# Reading the interface between a minibinder and a DUF968 protein

The target, a DUF968 domain-containing protein from Hyphomicrobiales (possibly a single domain of it): MGFAVNRPSTAFSLSPTDRKRPAKKDADYLKWLHELPCVVTGVRPVDPAHVSYADPRYGKRERGKSEKADDRWAVPLCRAEHDKQHSMDERAYWQSVGIDPLQVALAIYGVKGDNTMAEIIIRNARQKP

The starting minibinder, 63 residues long: SEEKERELREAREIYRRFMEGVVKMARKEYEDEGMFEQVYRIVKGFLESVKNNMLREVKEKHQ

Structure prediction before any mutation:
Amino acid sequence: MGFAVNRPSTAFSLSPTDRKRPAKKDADYLKWLHELPCVVTGVRPVDPAHVSYADPRYGKRERGKSEKADDRWAVPLCRAEHDKQHSMDERAYWQSVGIDPLQVALAIYGVKGDNTMAEIIIRNARQKP
Amino acid sequence: SEEKERELREAREIYRRFMEGVVKMARKEYEDEGMFEQVYRIVKGFLESVKNNMLREVKEKHQ
Repeated sequence: MGFAVNRPSTAFSLSPTDRKRPAKKDADYLKWLHELPCVVTGVRPVDPAHVSYADPRYGKRERGKSEKADDRWAVPLCRAEHDKQHSMDERAYWQSVGIDPLQVALAIYGVKGDNTMAEIIIRNARQKP
Repeated sequence: SEEKERELREAREIYRRFMEGVVKMARKEYEDEGMFEQVYRIVKGFLESVKNNMLREVKEKHQ
């Protein structure tokens, strides 16, 4: 085992990296979100609302306060709900409306460009037991 | 009825198309991180609930 002791257990686990990874951009996706209804209220018009908190279920790491999340983590919110989200804790907002925004974002991103499919996802996004 | 069965088929086809898009996206975004199965399972669970809601709505419409 003279080889394994000198290697990290994975290629990435012991590397001291200060390298910032820029947020992944997808301008076409953000533009397309404007065509969709609000995930909370179903009304239009909307703006993209990035979700910034971490979630290890998706390998999503918290970004620094000066960094936006990847564009794939944006969902459409109408102005009233976007303003409400900005006025309170982000996790608390999404919990209060009963939506997991990261789950919705991934599903919508998976059907990027297909308004009919995205609207079906949005109509069914509110999780009520 | 024929209309009920057509609407059920449409709902299942919508689900299939959801899964095609999500599998493609999850493979592209997560395969290199070794998280494809984990992410796929979670998003699949959500989309199954969407499908089940659509199926329930069709069945209730045709009671």

The site on the target has a helical face and a neighboring loop region. The helical face presents nonpolar L106, A107, V111, M117, I120 and I121, along with Q103, Y109, G110 and N124. The loops supply R57, Y58 and G59, basic K24 and R72, and acidic D114. The binder meets this surface with two helices joined by a loop.

All structures and outcomes here are computed rather than measured, so each verdict on binding is a prediction from a modelled interface. Every mutant is compared with the parent sequence, meaning the best design so far, and its replacements are carried forward only if it ranks better.

## The helical face and the target's Y58 loop

Problem: What does I14Q, in the binder's first helix, do to the design?

Solution: The mutant ranks worse. Binder I14 rests against target I120, whereas glutamine only grazes target T116 and I120. A polar amide is probably a poor substitute for hydrocarbon on this nonpolar patch.

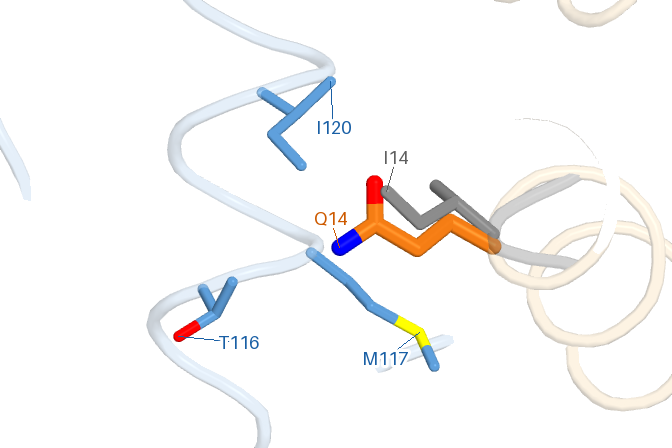
I14Q near target T116, M117 and I120, with the old side chain in gray, the new one in orange and target residues in blue. Dashes in these pictures mark polar contacts in a single prediction; a bond that most other predictions lack is treated as absent in the text.

Problem: How do I14R, R17G and F18Y fare together in the first helix?

Solution: The modelled interface deteriorates. Glycine gives up binder R17's salt bridge to target D114 and its contact with M117, although the new R14 reaches both. Binder Y18 hydrogen bonds to the backbone of target A107 but loses phenylalanine's contact with I120. Reduced cover over target I120, or glycine's tendency to loosen a helix, could be responsible.

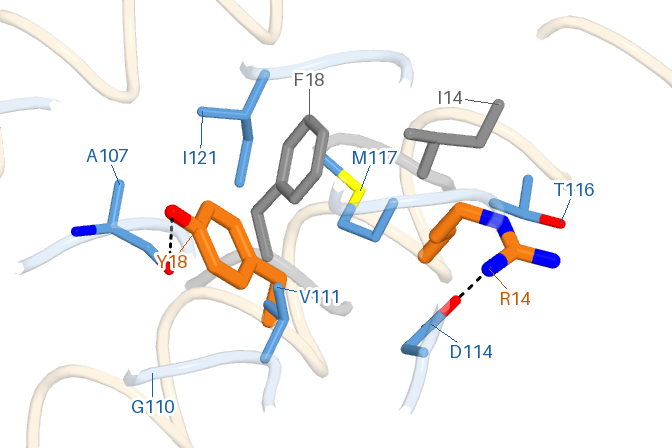
F18Y and I14R among target A107, V111, D114, M117 and I121.

Problem: What follows from I42V in the binder's second helix?

Solution: This mutant is predicted to bind more weakly. Binder I42 lies against target R57 and Y58, while valine, one carbon smaller, reaches only Y58. Binder Y30 also stops packing against that tyrosine. Isoleucine's extra reach appears to help fill the space beside the loop.

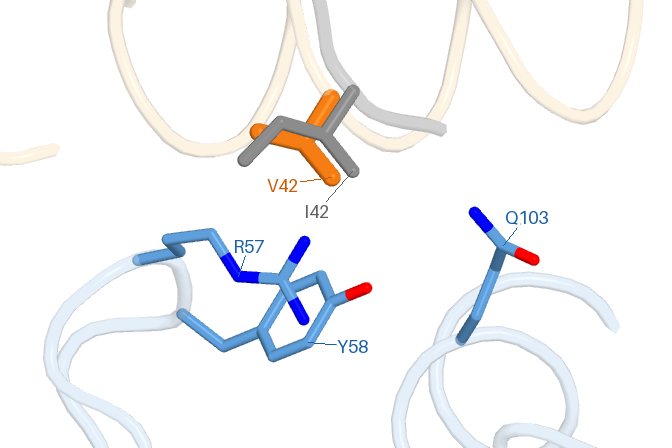
I42V beside target R57, Y58 and Q103.

Problem: Where does a mutant rank with G21A and M25I in the first helix and I42H in the second?

Solution: It is inferior by the score. Binder A21 settles against target G110, which glycine only brushes, and H42 still meets target R57 and Y58. However, binder M25 spans target L106, Y109 and G110, and isoleucine retains only Y109. Losing methionine's long, flexible chain is a plausible cost, though no replacement is isolated here.

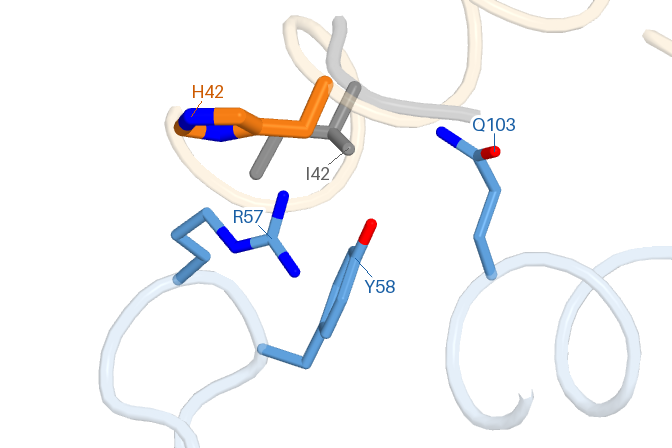
I42H with target R57, Y58 and Q103.

Problem: What happens when I42V is joined by R17E and V22I in the first helix?

Solution: The design ranks far worse. Binder I22 gains contact with target A107 and G110, but V42 again misses target R57. Binder E17 still touches target M117 and loses the salt bridge to D114. Putting an acid near that aspartate may deepen the penalty seen with I42V alone, although V22I could also contribute.

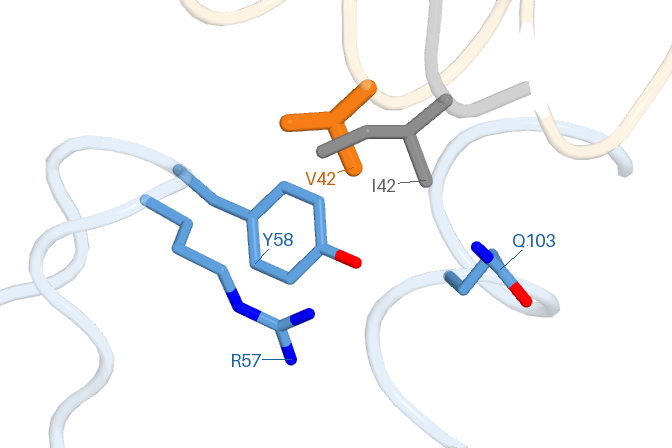
I42V in this mutant, shown with target R57, Y58 and Q103.

## Charged borders and the patch around target I120

Problem: How does the design respond to E57P, late in the second helix?

Solution: Predicted binding weakens. Binder E57 forms a salt bridge with target R123, while proline makes no lasting contact. Proline also lacks the backbone hydrogen used in helical bonding, so both the lost charge pair and a disturbed helix may matter.

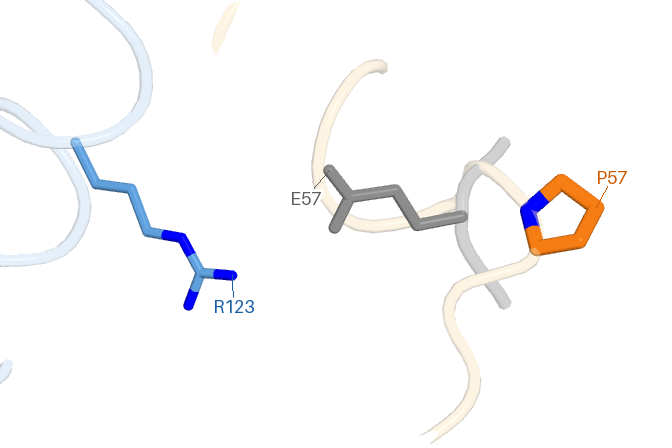
E57P and target R123.

Problem: What is the effect of I14M and E29H in the first helix, combined with L47D in the second?

Solution: The modelled interface deteriorates sharply, and the binder shifts on the target. Binder M14 keeps the contact with target I120. H29 trades glutamate's salt bridges to target K24 and R72 for hydrogen bonds to R72 and the Y58 backbone, plus packing against Y58 and W73. Binder D47 loses leucine's contact with target I121. A charge facing nonpolar surface is a likely liability, but the shift and the accompanying replacements blur the cause.

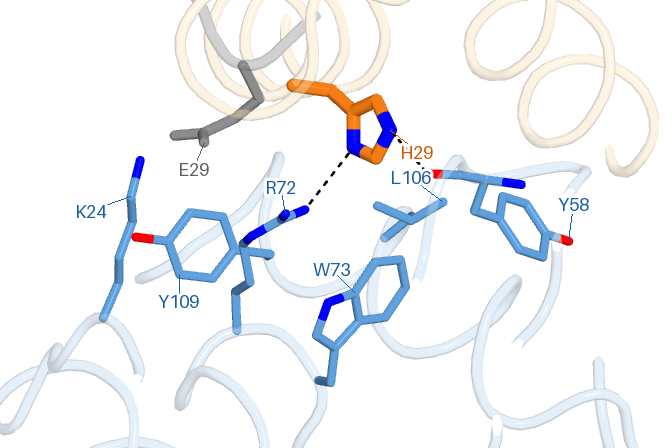
E29H among target K24, Y58, R72, W73 and Y109.

Problem: Does V50I, in the second helix, change the ranking?

Solution: The ranking is about the same, and the parent sequence stays. Isoleucine keeps valine's contact with target N124 and adds I121. Meanwhile binder F46 gains target V104, and binder L47 loses target I121. Packing seems to be redistributed with little net benefit.

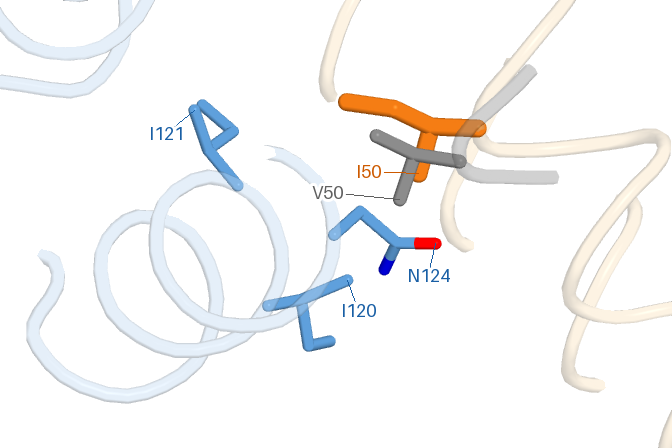
V50I next to target I120, I121 and N124.

Problem: What comes of reversing a first-helix charge with E29R?

Solution: The mutant is inferior by the score. Binder E29 pairs with target K24 and R72. Arginine finds a salt bridge to target D70, but brings its positive charge close to target R21, K24 and R72. Repulsion from this basic cluster probably outweighs the new pairing.

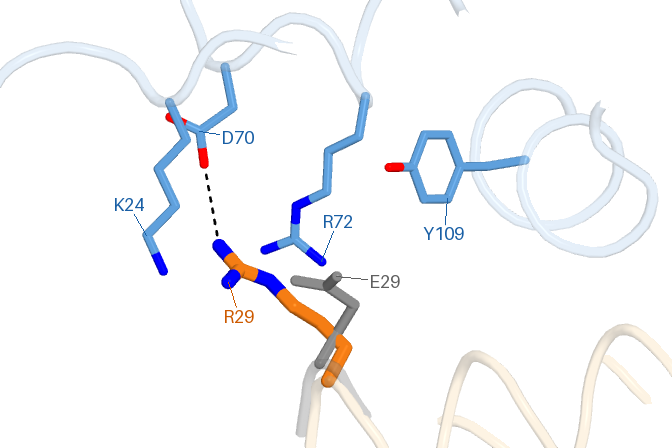
E29R with target K24, D70, R72 and Y109.

Problem: How does M54S, in the second helix, compare with the parent sequence?

Solution: It ranks worse. Both methionine and serine only skim target I120, so the direct contacts do not explain the result. Binder V43 loses contact with target A107, as in several other mutants, and serine's lower preference for helices might play a part.

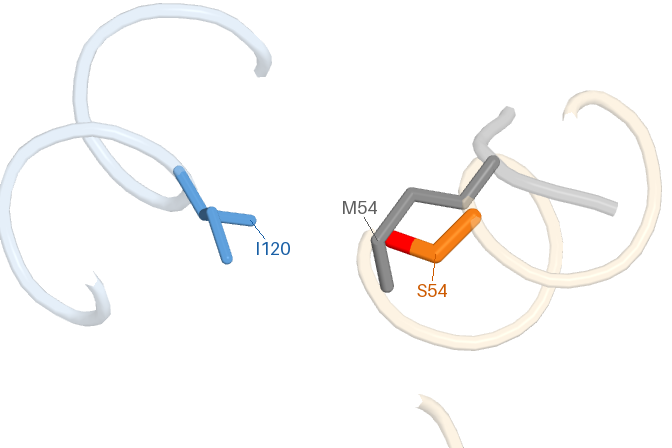
M54S near target I120.

Problem: What does the first-helix replacement I14V do?

Solution: Predicted binding is essentially unchanged, and the replacement is not kept. Valine preserves the contact with target I120 and also meets M117. Set beside I14Q, this suggests that nonpolar character matters more than exact size at binder position 14.

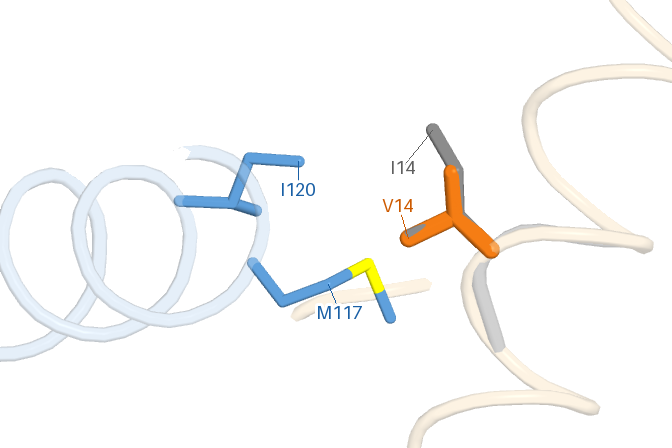
I14V beside target M117 and I120.

## The surface between target Q103 and I121

Problem: How does F46R, midway along the second helix, fare?

Solution: The mutant is predicted to bind much more weakly. The ring of binder F46 lies against target Q103, A107 and I121. Arginine hydrogen bonds to target Q103 and N124 but leaves A107 and I121. The polar bonds apparently cannot repay the lost nonpolar packing.

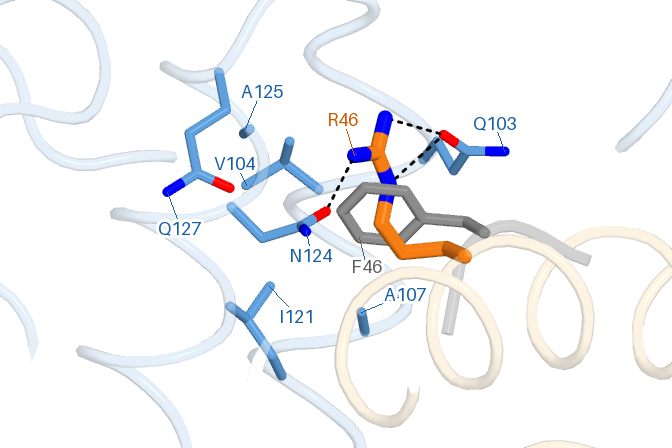
F46R among target Q103, A107, I121 and N124.

Problem: What results from G21H in the first helix together with V39M and F46Q in the second?

Solution: The design is far inferior by the score. In the parent sequence, G21 lies close to target G110, V39 meets target Y58, and F46 covers target A107 and I121. The mutant cannot be placed reliably on the target, so its contacts are unknown and no single replacement can be blamed.

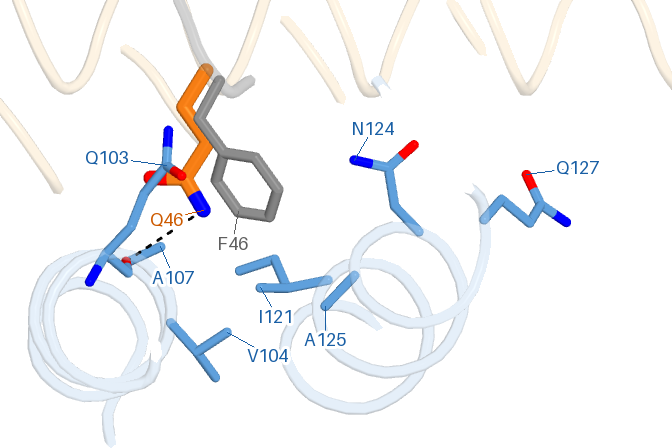
F46Q with target Q103, A107, I121 and N124.

Problem: Where does F46L rank on its own?

Solution: It ranks far worse. Leucine touches target Q103 but misses A107 and I121, and binder V43 and L47 lose their contacts with those same two residues. Together with F46R, this suggests that being nonpolar is not enough here, and that the breadth of the aromatic ring matters.

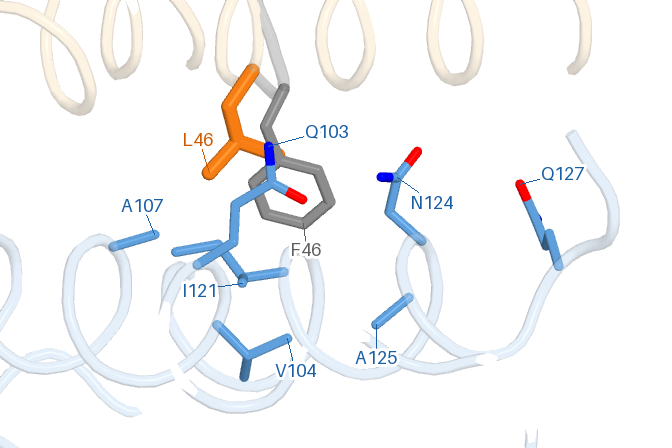
F46L near target Q103, A107 and I121.

## The target's loops and the surface around Y109 and G110

Problem: What do M35L, Q38R and V50I, all in the second helix, do in combination?

Solution: The modelled interface improves, and this mutant becomes the parent sequence. Binder Q38 hydrogen bonds to the backbone of target R57, while arginine reaches the backbones of both P56 and R57. Its long chain and multiple donors suit exposed carbonyls. Binder L35 keeps methionine's contact with target G59 but not Y58, and I50 again adds target I121. Since V50I alone is neutral, the gain probably involves Q38R or M35L, whose effects cannot be separated.

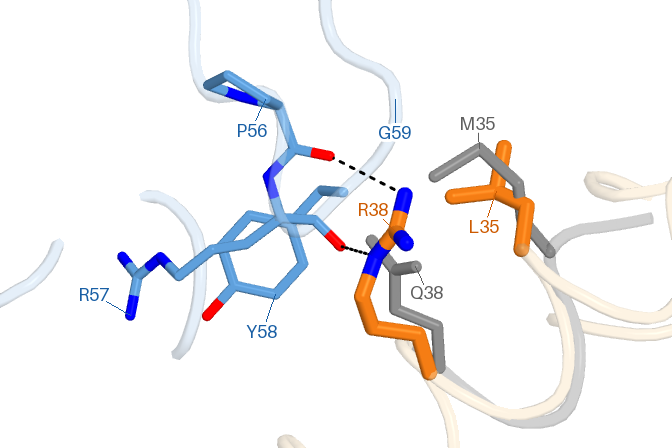
M35L and Q38R along target P56, R57, Y58 and G59.

Problem: How does E29Y, in the first helix, affect this parent sequence?

Solution: The mutant is predicted to bind more tightly, so E29Y is carried forward too. Glutamate's salt bridge to target R72 is lost, but tyrosine lies against target R72 and Y109 and hydrogen bonds to Y109. Binder K28 also bonds to target Y109, despite nearing the like charge of K112, and binder L47 regains target I121. A neutral ring seems able to use this basic border without the repulsion that arginine meets.

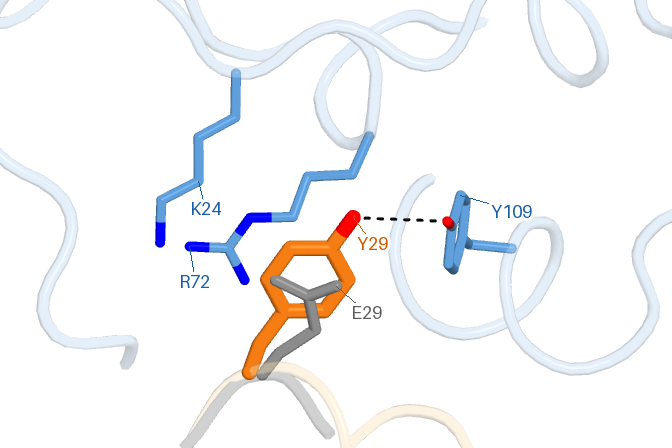
E29Y beside target K24, R72 and Y109.

Problem: What is the outcome of G21Y in the first helix?

Solution: The modelled interface deteriorates greatly. Where glycine scarcely meets target G110, tyrosine contacts G110 and V111 and hydrogen bonds to D114. Yet binder K28 loses its bond to target Y109, and binder Y30 its bond to the target Y58 backbone. The bulky ring may act as a wedge where the two proteins approach closely.

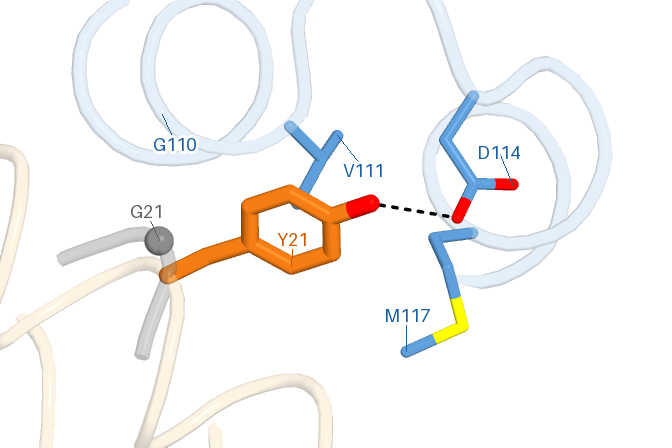
G21Y with target G110, V111, D114 and M117.

Problem: How does a mutant fare with F18I in the first helix, D32E in the loop and M54I in the second helix?

Solution: It ranks far worse, leaving the parent sequence in place. Binder I18 keeps target V111, M117 and I121 but loses I120, and the bond from binder K28 to target Y109 disappears. Before and after, binder position 32 has no stable contact and position 54 only grazes target I120. Loss of the F18 ring is the likeliest cause, though M54S shows that a lightly touching position can matter.

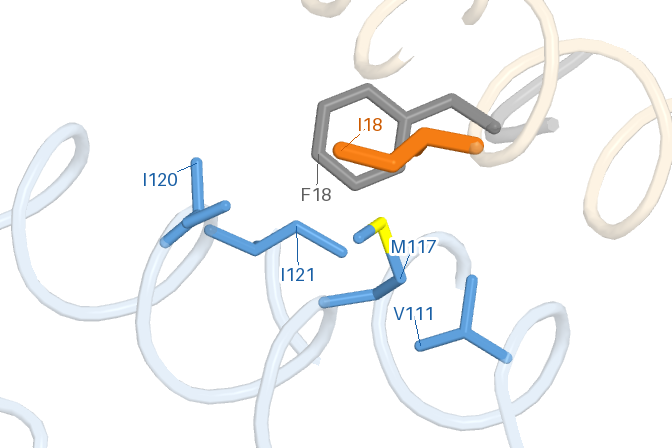
F18I among target V111, M117, I120 and I121.

## The whole interface

The best design overall: SEEKERELREAREIYRRFMEGVVKMARKYYEDEGLFERVYRIVKGFLESIKNNMLREVKEKHQ

It carries E29Y, M35L, Q38R and V50I, ranks far better than the starting design, and has a confidently predicted interface.

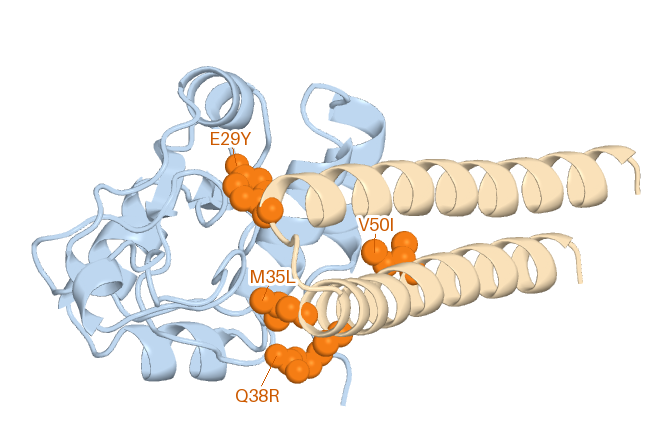
The whole final complex, with the target in pale blue, the binder in pale orange and side chains that differ from the start as orange spheres.

The predictions favor broad nonpolar cover of the target's helical face. Binder F46, over target A107 and I121, has the clearest support, and F18 probably serves a similar role over target M117 and I120. Around them, the favored binder has isoleucine or valine at 14 and 50, methionine at 25 and 54, and nonpolar V43 and L47.

Toward the target's loops, the predictions favor binder I42 and Y30 against target Y58, and tyrosine at 29 against target R72 and Y109. Binder R38, bonding to the loop backbone, is favored in company with L35 and I50, while R17 supplies a positive partner for target D114.

The predictions disfavor arginine or leucine at binder position 46, glutamine at 14, a shorter chain at 42, positive charge at 29, a bulky ring at 21, serine at 54 and proline at 57. In these models, new hydrogen bonds accompany improvement only when the binder's main nonpolar packing stays in place.